The target is a SnoaL-like protein from Actinomycetes.

Target sequence: MNQPTHSVTDRALGAEIAYAIAAQDAEALRRVLSTPVTFRAVTPRRFWDAETAVGAVDIILGTWFGPDKQVTEMTSLATDSVGDVKKVSYRLSVELESGPSVIEQVIYYAETDGQITDLRLVCSGFRPS

Starting antibody Fv, numbered sequentially along each chain: VH: QVQLVQSGGGVVQPGRSLKLSCLASGYTYKWFYLNWVKQRPGRGLEWIGRILIINDIIHYNQDFKDRFTISRDKSKNTLYLQMNSLRPEDTAVYYCARQAKKGFEDWGQGTLVTVSS VL: DIQMTQSPSTLSASVGDRVTITCKASENITKFLSWYQQKPGKAPKLLIYGASNLHTGVPSRFSGSGSGTDFTLTISSLQPDDFATYYCGQNWSSPLTFGQGTKVEVK

Predicted starting complex, target first:
Amino acid sequence: MNQPTHSVTDRALGAEIAYAIAAQDAEALRRVLSTPVTFRAVTPRRFWDAETAVGAVDIILGTWFGPDKQVTEMTSLATDSVGDVKKVSYRLSVELESGPSVIEQVIYYAETDGQITDLRLVCSGFRPS
Amino acid sequence: QVQLVQSGGGVVQPGRSLKLSCLASGYTYKWFYLNWVKQRPGRGLEWIGRILIINDIIHYNQDFKDRFTISRDKSKNTLYLQMNSLRPEDTAVYYCARQAKKGFEDWGQGTLVTVSS
Amino acid sequence: DIQMTQSPSTLSASVGDRVTITCKASENITKFLSWYQQKPGKAPKLLIYGASNLHTGVPSRFSGSGSGTDFTLTISSLQPDDFATYYCGQNWSSPLTFGQGTKVEVK
């Protein structure tokens, strides 16, 4: 029986980002980002930017998925490419003080030597579920 | 409540092997690591390694990677530490601990390993 | 590897004292630092996470502060139950590392 074309070694860096965020794991997230990195994101009514892995992780896990929030499930994960640009999208269930929510993020990224050098993110914001 | 119940351990001679167990229960989501942490008598805490429960990715402290192996039995919800070629300096209490966003949130009761002639 | 250095190694105090323990990281770890309490013969217990957030069930006399490389654990009025060894631990970079510990003992 043929194995799927995907293996653990074939996992895209975008999937590694999604798993790191779901685990709220700063070490794993920092490991996949270069320094310098171009990090640009849009959430409802806000733009975010950083030029280092430290700064990007602080935004993602210090603010968006900070200590007051609990990721409880990843309900979807998809990877793709548009030419030489890589894409990952994921949907997370998150417990907020205000109640259960869902959030979706879509990331387009570039990589060099196993690390992400340019990351552009669009976020749905937390939506009540 | 999350519970980590440890077993295994004991007194062994140098050069021998031992396998420690940690049974995890009571968690409602699976986005966390289970870790092994060593504490020698009268000493601080030393991280051995961890396994991410959702996908079984393992990370090791390089100081332990050559002689210690982390594994898991998904069907029994049990974490293992296989310790080979034991030395007197491996004498310690070994903890399993659940790591999530807060750090080491839940700890097992500890398992004493004594390596002596 | 990120070294975590605690000060002091041992602290003698009386019930009611304000106790301050420091932890210094060899690199910027932002706020990914936790504090643990350990009593003899027992497993460590989480007190503070994210440098300053009190874990569920921990008395309010415990507090944490700091970001970057310099962190502080404070016990505002020491109680008999607080004589123990305290550890900081960083959750920023592998290998995950702990301070060497601070023993708080009866004066």

All structures and outcomes here are computed, so every statement about binding is a prediction and not a measurement.

The first trial, heavy-chain R50P, underperforms the starting design in silico. Arg50, in CDR-H2, forms salt bridges with the target's Asp25 and Glu27, and with proline there the complex cannot be modelled with confidence. Proline offers no charge to this acidic patch and may also distort the local backbone.

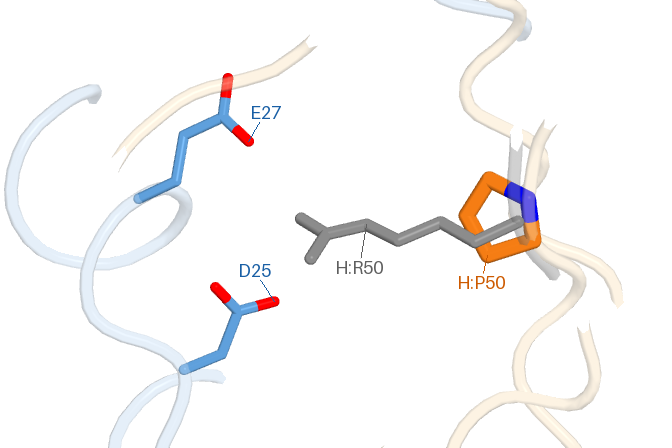
Heavy-chain R50P near the target's Asp25 and Glu27, with the old side chain gray, the new one orange and target residues blue. Throughout, dashed lines are the polar contacts of just the one model drawn; the discussion ignores those that don't recur across predictions.

With light-chain S94T, predicted affinity rises sharply. In CDR-L3, Ser94 rests against the target's Glu27 and hydrogen-bonds to it. Thr94 keeps both interactions and adds a backbone hydrogen bond to the same residue, while heavy-chain Arg50 gives up its salt bridge there. The branched side chain may steady the loop without sacrificing the hydroxyl. This design becomes the incumbent.

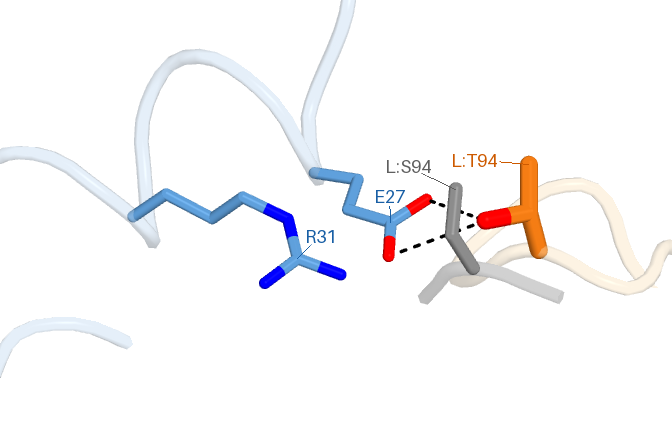
Light-chain S94T with the target's Glu27 and Arg31.

Heavy-chain Y33F outperforms the incumbent in silico and is carried forward. Tyr33, in CDR-H1, hydrogen-bonds to the target's Asp25, whereas Phe33 only grazes Ala23 and Asp25. Nearby, heavy-chain Trp31 gains contact with the target's Val71, although light-chain Thr94 no longer packs against Glu27. The hydroxyl appears dispensable, and removing it may let the loop settle more favorably.

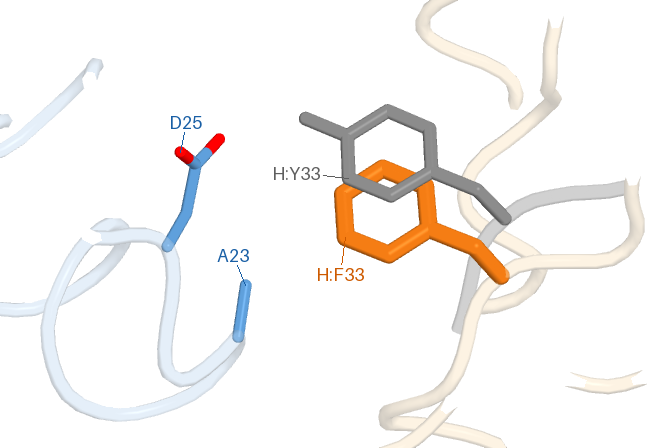
Heavy-chain Y33F beside the target's Ala23 and Asp25.

Heavy-chain R50Y/light-chain S93Q is expected to reduce affinity greatly. The pair replaces the arginine that bridges to the target's Asp25 and the serine that hydrogen-bonds to its Arg30. No reliable binding arrangement emerges, and the damage cannot be divided between the mutations, though it fits the earlier sensitivity of position 50.

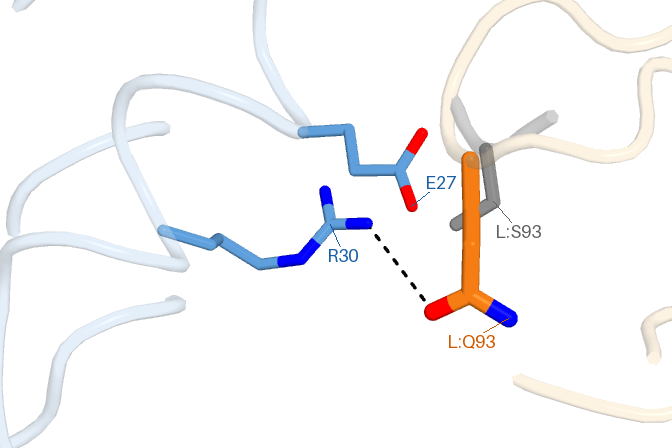
Light-chain S93Q with the target's Glu27 and Arg30.

Light-chain F32Y underperforms by a wide margin in silico. Phe32, in CDR-L1, lies against the target's Ala26 and Leu61. Tyr32 hydrogen-bonds to the Leu61 backbone and packs with Leu61 and Pro67, but leaves Ala26. Heavy-chain Phe33 gains packing on Asp25, while Trp31 loses Val71. Accommodating the hydroxyl may pull the ring from a better nonpolar seat, a cost the new hydrogen bond does not seem to repay.

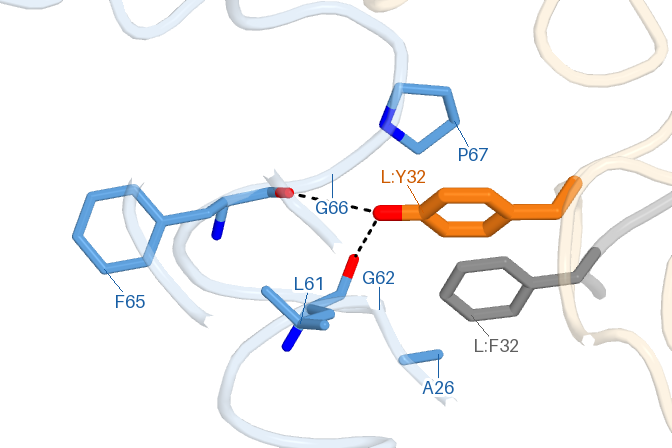
Light-chain F32Y among the target's Ala26, Leu61, Gly62, Phe65, Gly66 and Pro67.

For light-chain Y49F/W92K, predicted affinity falls steeply. Framework Tyr49 rests on the target's Pro67. Trp92, in CDR-L3, covers Ala26, Arg30, Val54 and Val57 and makes a backbone hydrogen bond to Arg30. The variant has no dependable modelled placement. Trading a broad ring for a positive charge beside nonpolar residues and an arginine is the likelier cause, but neither mutation is tested alone.

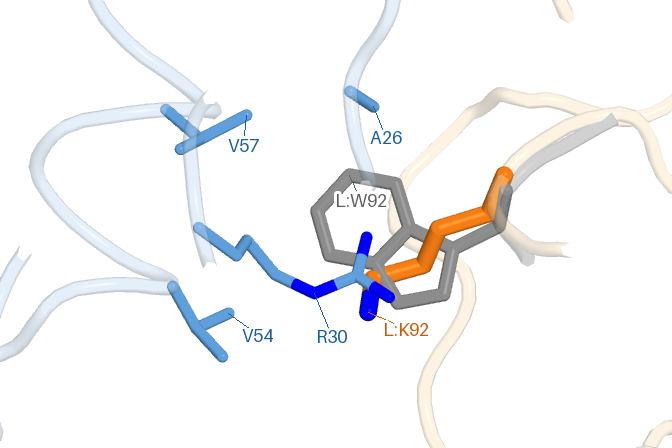
Light-chain W92K, with the variant laid onto the earlier design's pose, beside the target's Ala26, Arg30, Val54 and Val57.

Heavy-chain Y29M/K30R is expected to reduce affinity. Met29 packs against the target's Gln70 and Thr72, just as Tyr29 does, and neither lysine nor arginine at position 30 makes lasting contact. Neighboring Trp31, however, loses Val71. The pair may unsettle CDR-H1, with no way to tell which mutation is responsible.

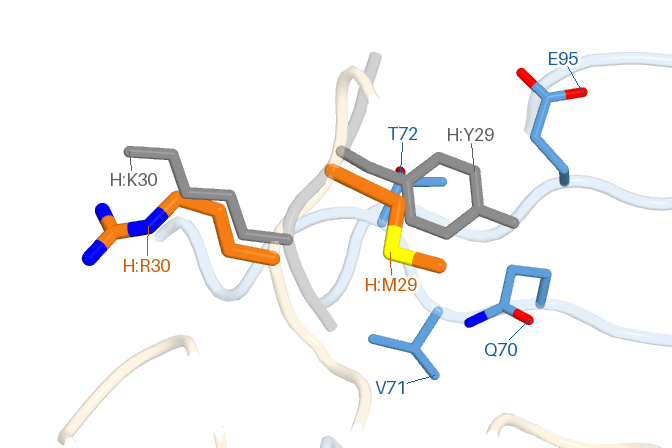
Heavy-chain Y29M/K30R near the target's Gln70, Val71, Thr72 and Glu95.

With heavy-chain K101R/light-chain K31N, predicted affinity rises, and both mutations join the incumbent. In CDR-H3, Arg101 does what Lys101 does, lying along the target's Gln24, Gly66 and Pro67 and hydrogen-bonding to the Leu61 backbone. Light-chain Lys31 has no stable contact, and Asn31 merely brushes Gly62 and Pro67. Such similar contacts do not explain the gain, and neither mutation can take sole credit.

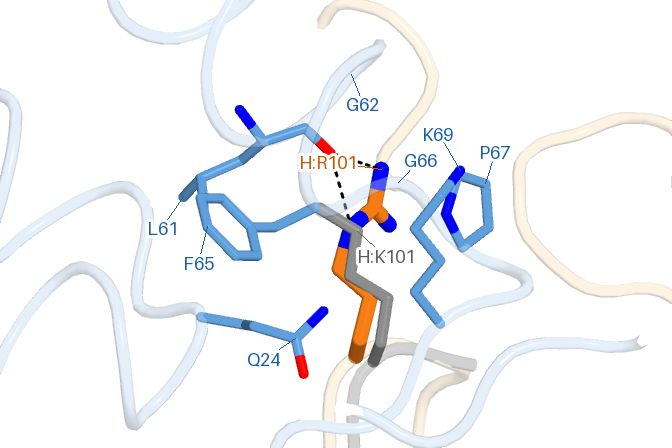
Heavy-chain K101R with the target's Gln24, Leu61, Gly66, Pro67 and neighboring residues.

Heavy-chain F33L underperforms the incumbent heavily in silico. The faint contact of Phe33 with the target's Ala23 and Asp25 disappears with leucine. Heavy-chain Trp31 also loses Val71, and light-chain Thr30 loses Asp58. So large an effect from so marginal a contact suggests that the aromatic ring supports the shape of the binding site.

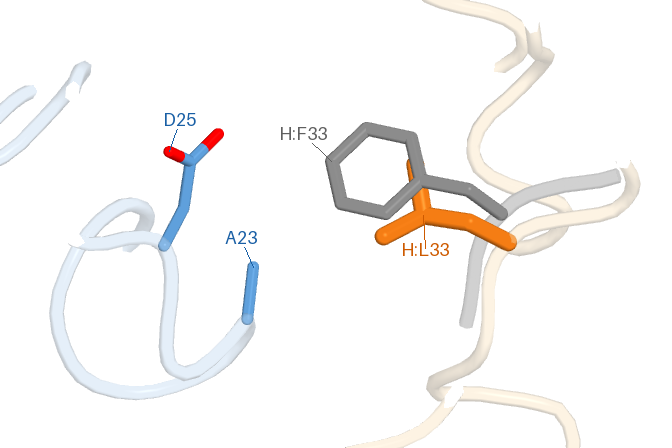
Heavy-chain F33L next to the target's Ala23 and Asp25.

Heavy-chain I54V leaves predicted affinity essentially unchanged, and the incumbent stays. Neither side chain at this CDR-H2 position touches the target consistently, which probably explains why a small trim makes so little difference.

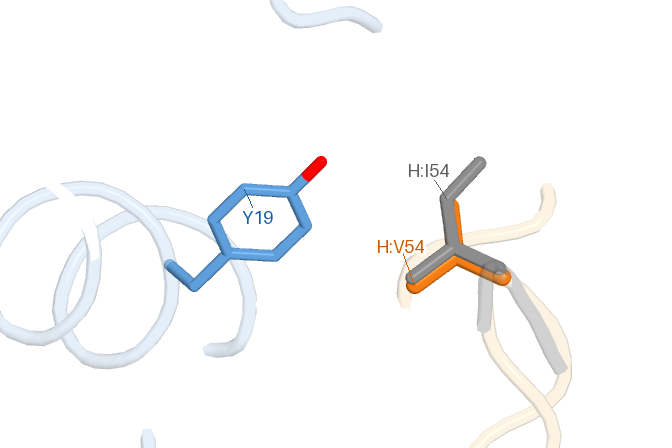
Heavy-chain I54V and the target's Tyr19.

Light-chain S93R is expected to reduce affinity severely. Ser93 hydrogen-bonds to the target's Arg30, but in the variant the antibody shifts and Arg93 only skims Gln70. Light-chain Thr94 loses its hydrogen bonds to Glu27, and heavy-chain Arg101 leaves Gly66. A long, positive side chain facing Arg30 plausibly brings both crowding and repulsion, displacing the loop from its partners.

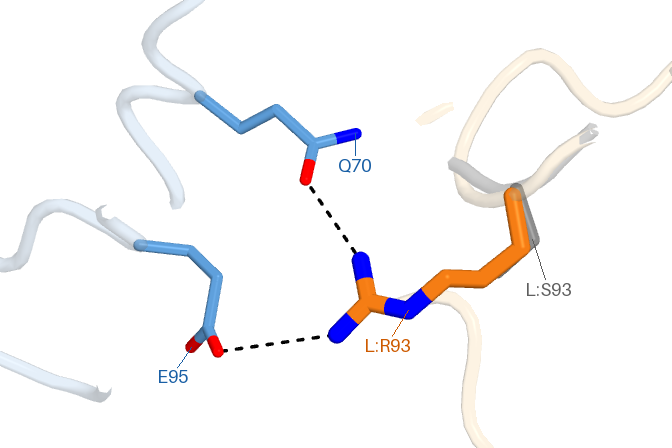
Light-chain S93R, with the old binder laid onto the new pose, near the target's Gln70 and Glu95.

Predicted affinity for heavy-chain K102V falls. Lys102, in CDR-H3, hardly reaches the target's Pro67, while Val102 packs against it. Heavy-chain Arg101 then trades Gln24 for Gln70, and Trp31 loses both Val71 and its backbone hydrogen bond to Gln70. The closer local fit seems to come at the expense of more useful contacts elsewhere.

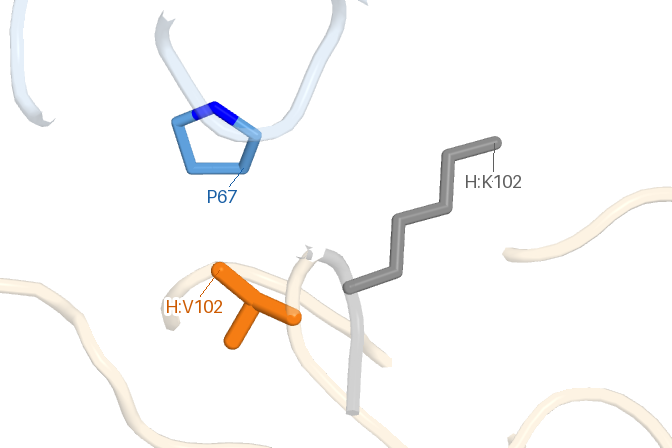
Heavy-chain K102V beside the target's Pro67.

Heavy-chain R101M underperforms in silico. Methionine preserves the arginine's packing on the target's Gln24, Gly66 and Pro67 and adds packing on Leu61, but the hydrogen bond to the Leu61 backbone is gone. Because this mutation stands alone, it suggests that the arginine's charged, hydrogen-bonding tip supplies something nonpolar contact cannot replace.

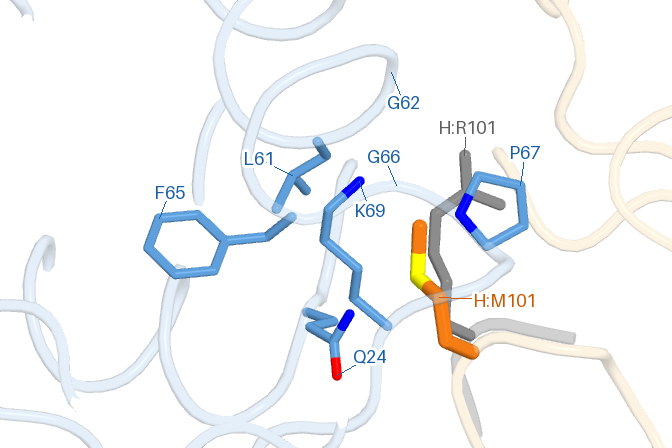
Heavy-chain R101M among the target's Gln24, Leu61, Gly66, Pro67 and surrounding residues.

The combination heavy-chain R101K/K102F is expected to reduce affinity. Phe102 settles onto the target's Gly66 and Pro67, while Lys101 abandons the arginine's contacts and rests on Gln70. Heavy-chain Trp31 again loses its backbone hydrogen bond to Gln70. As with valine, a hydrophobic residue at 102 may displace its neighbor, although the return to lysine could also contribute.

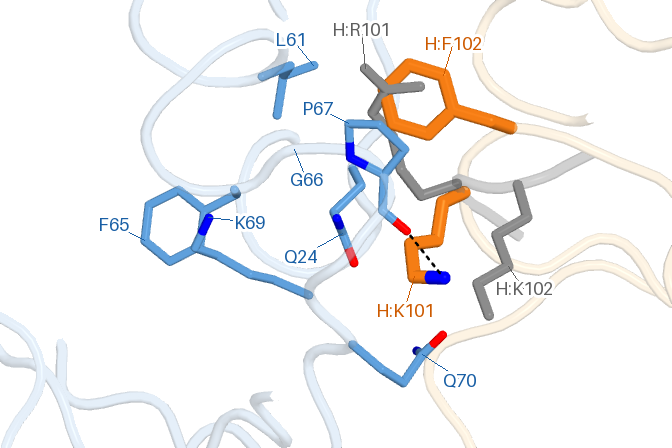
Heavy-chain R101K/K102F with the target's Gln24, Leu61, Gly66, Pro67 and Gln70.

With heavy-chain R101L/light-chain F32L, predicted affinity falls. Leu101 behaves like methionine, packing on the target's Gln24, Leu61, Gly66 and Pro67 without the hydrogen bond. Light-chain Leu32 contacts Pro67 in place of Ala26 and Leu61. Each change echoes an earlier unfavorable one, but their separate costs are unknown.

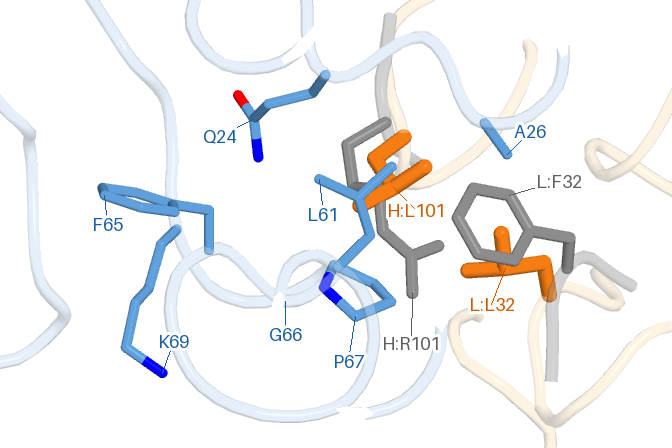
Heavy-chain R101L/light-chain F32L near the target's Gln24, Ala26, Leu61, Gly66 and Pro67.

Heavy-chain F33E underperforms drastically in silico. Phe33 lightly touches the target's Ala23 and Asp25, and glutamate in its place leaves the complex without a trustworthy model. The mutation removes the ring, as leucine does, and probably adds repulsion by putting a negative charge near Asp25.

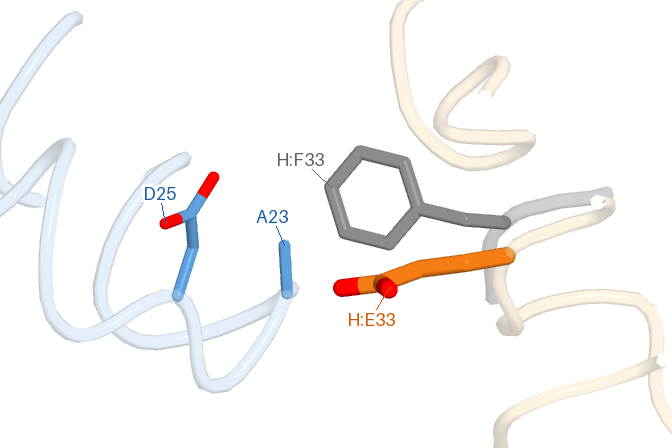
Heavy-chain F33E with the target's Ala23 and Asp25.

Heavy-chain R101Q/light-chain S93L is expected to reduce affinity. Gln101 keeps the target's Gln24 and Pro67 but leaves Leu61 and Gly66, hydrogen-bonding instead to Gln70 and the backbone of Pro67 and Lys69. Leu93 replaces the serine's hydrogen bond to Arg30 with packing on Ala26, Glu27 and Arg30. Elsewhere in the light chain, Asn31 and Phe32 move onto Pro67, while Phe32 loses Ala26, Thr30 loses Asp58 and Trp92 loses its backbone hydrogen bond to Arg30. The new interactions apparently fail to make up for the old, and either mutation could be responsible.

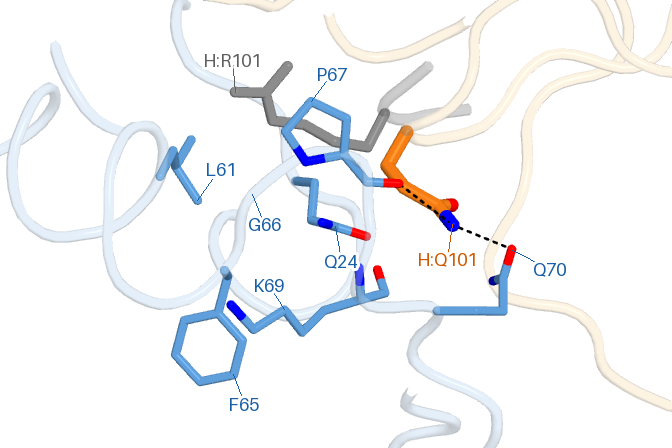
Heavy-chain R101Q with the target's Gln24, Leu61, Pro67, Lys69 and Gln70.

The best design overall carries heavy-chain Y33F/K101R and light-chain K31N/S94T. It far outperforms the starting antibody in silico, and its interface is modelled with confidence.

Final sequence: VH: QVQLVQSGGGVVQPGRSLKLSCLASGYTYKWFFLNWVKQRPGRGLEWIGRILIINDIIHYNQDFKDRFTISRDKSKNTLYLQMNSLRPEDTAVYYCARQARKGFEDWGQGTLVTVSS VL: DIQMTQSPSTLSASVGDRVTITCKASENITNFLSWYQQKPGKAPKLLIYGASNLHTGVPSRFSGSGSGTDFTLTISSLQPDDFATYYCGQNWSTPLTFGQGTKVEVK

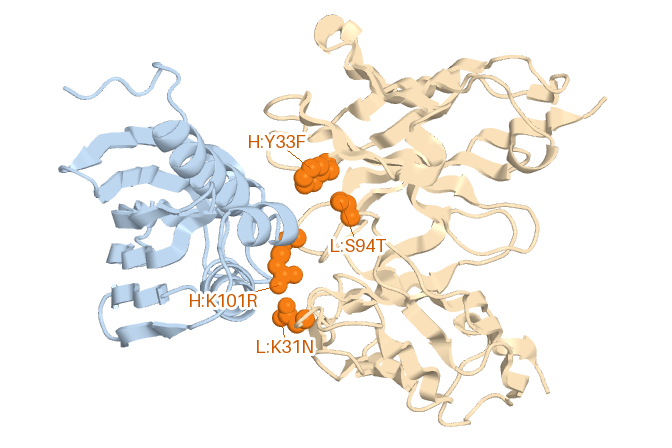
The whole final complex, with the target pale blue, the antibody pale orange and side chains that differ from the start as orange spheres.

Against this target, the predictions favor aromatic side chains over the largely nonpolar surfaces. Heavy-chain Trp31 spans the target's Tyr19, Ala22, Ala23, Val71, Glu73 and Met74, flanked by heavy-chain Tyr29 on Gln70 and Thr72 and Leu52 on Ala23. Trp31 itself is never mutated, but its Val71 contact disappears in several unfavorable variants. In the light chain, Trp92 covers the target's Ala26, Arg30, Val54 and Val57, Phe32 sits on Ala26 and Leu61, and Tyr49 rests on Pro67. Phenylalanine is preferred to tyrosine at both light-chain 32 and heavy-chain 33, and the latter seems to need its ring despite minimal target contact.

For the polar sites, the predictions favor heavy-chain Arg50 opposite the target's Asp25, a small hydroxyl residue at light-chain 93 facing Arg30, and threonine at light-chain 94 to hold Glu27. Heavy-chain 101 does best with a long, basic side chain that reaches the target's Leu61 backbone, and arginine fills that role alongside light-chain Asn31.

The predictions argue against like charges near the target's Asp25 or Arg30, larger residues at light-chain 93, and hydrophobic replacements at heavy-chain 101 or 102. They also caution against adding a hydrogen bond or local packing when doing so disturbs the contacts around it.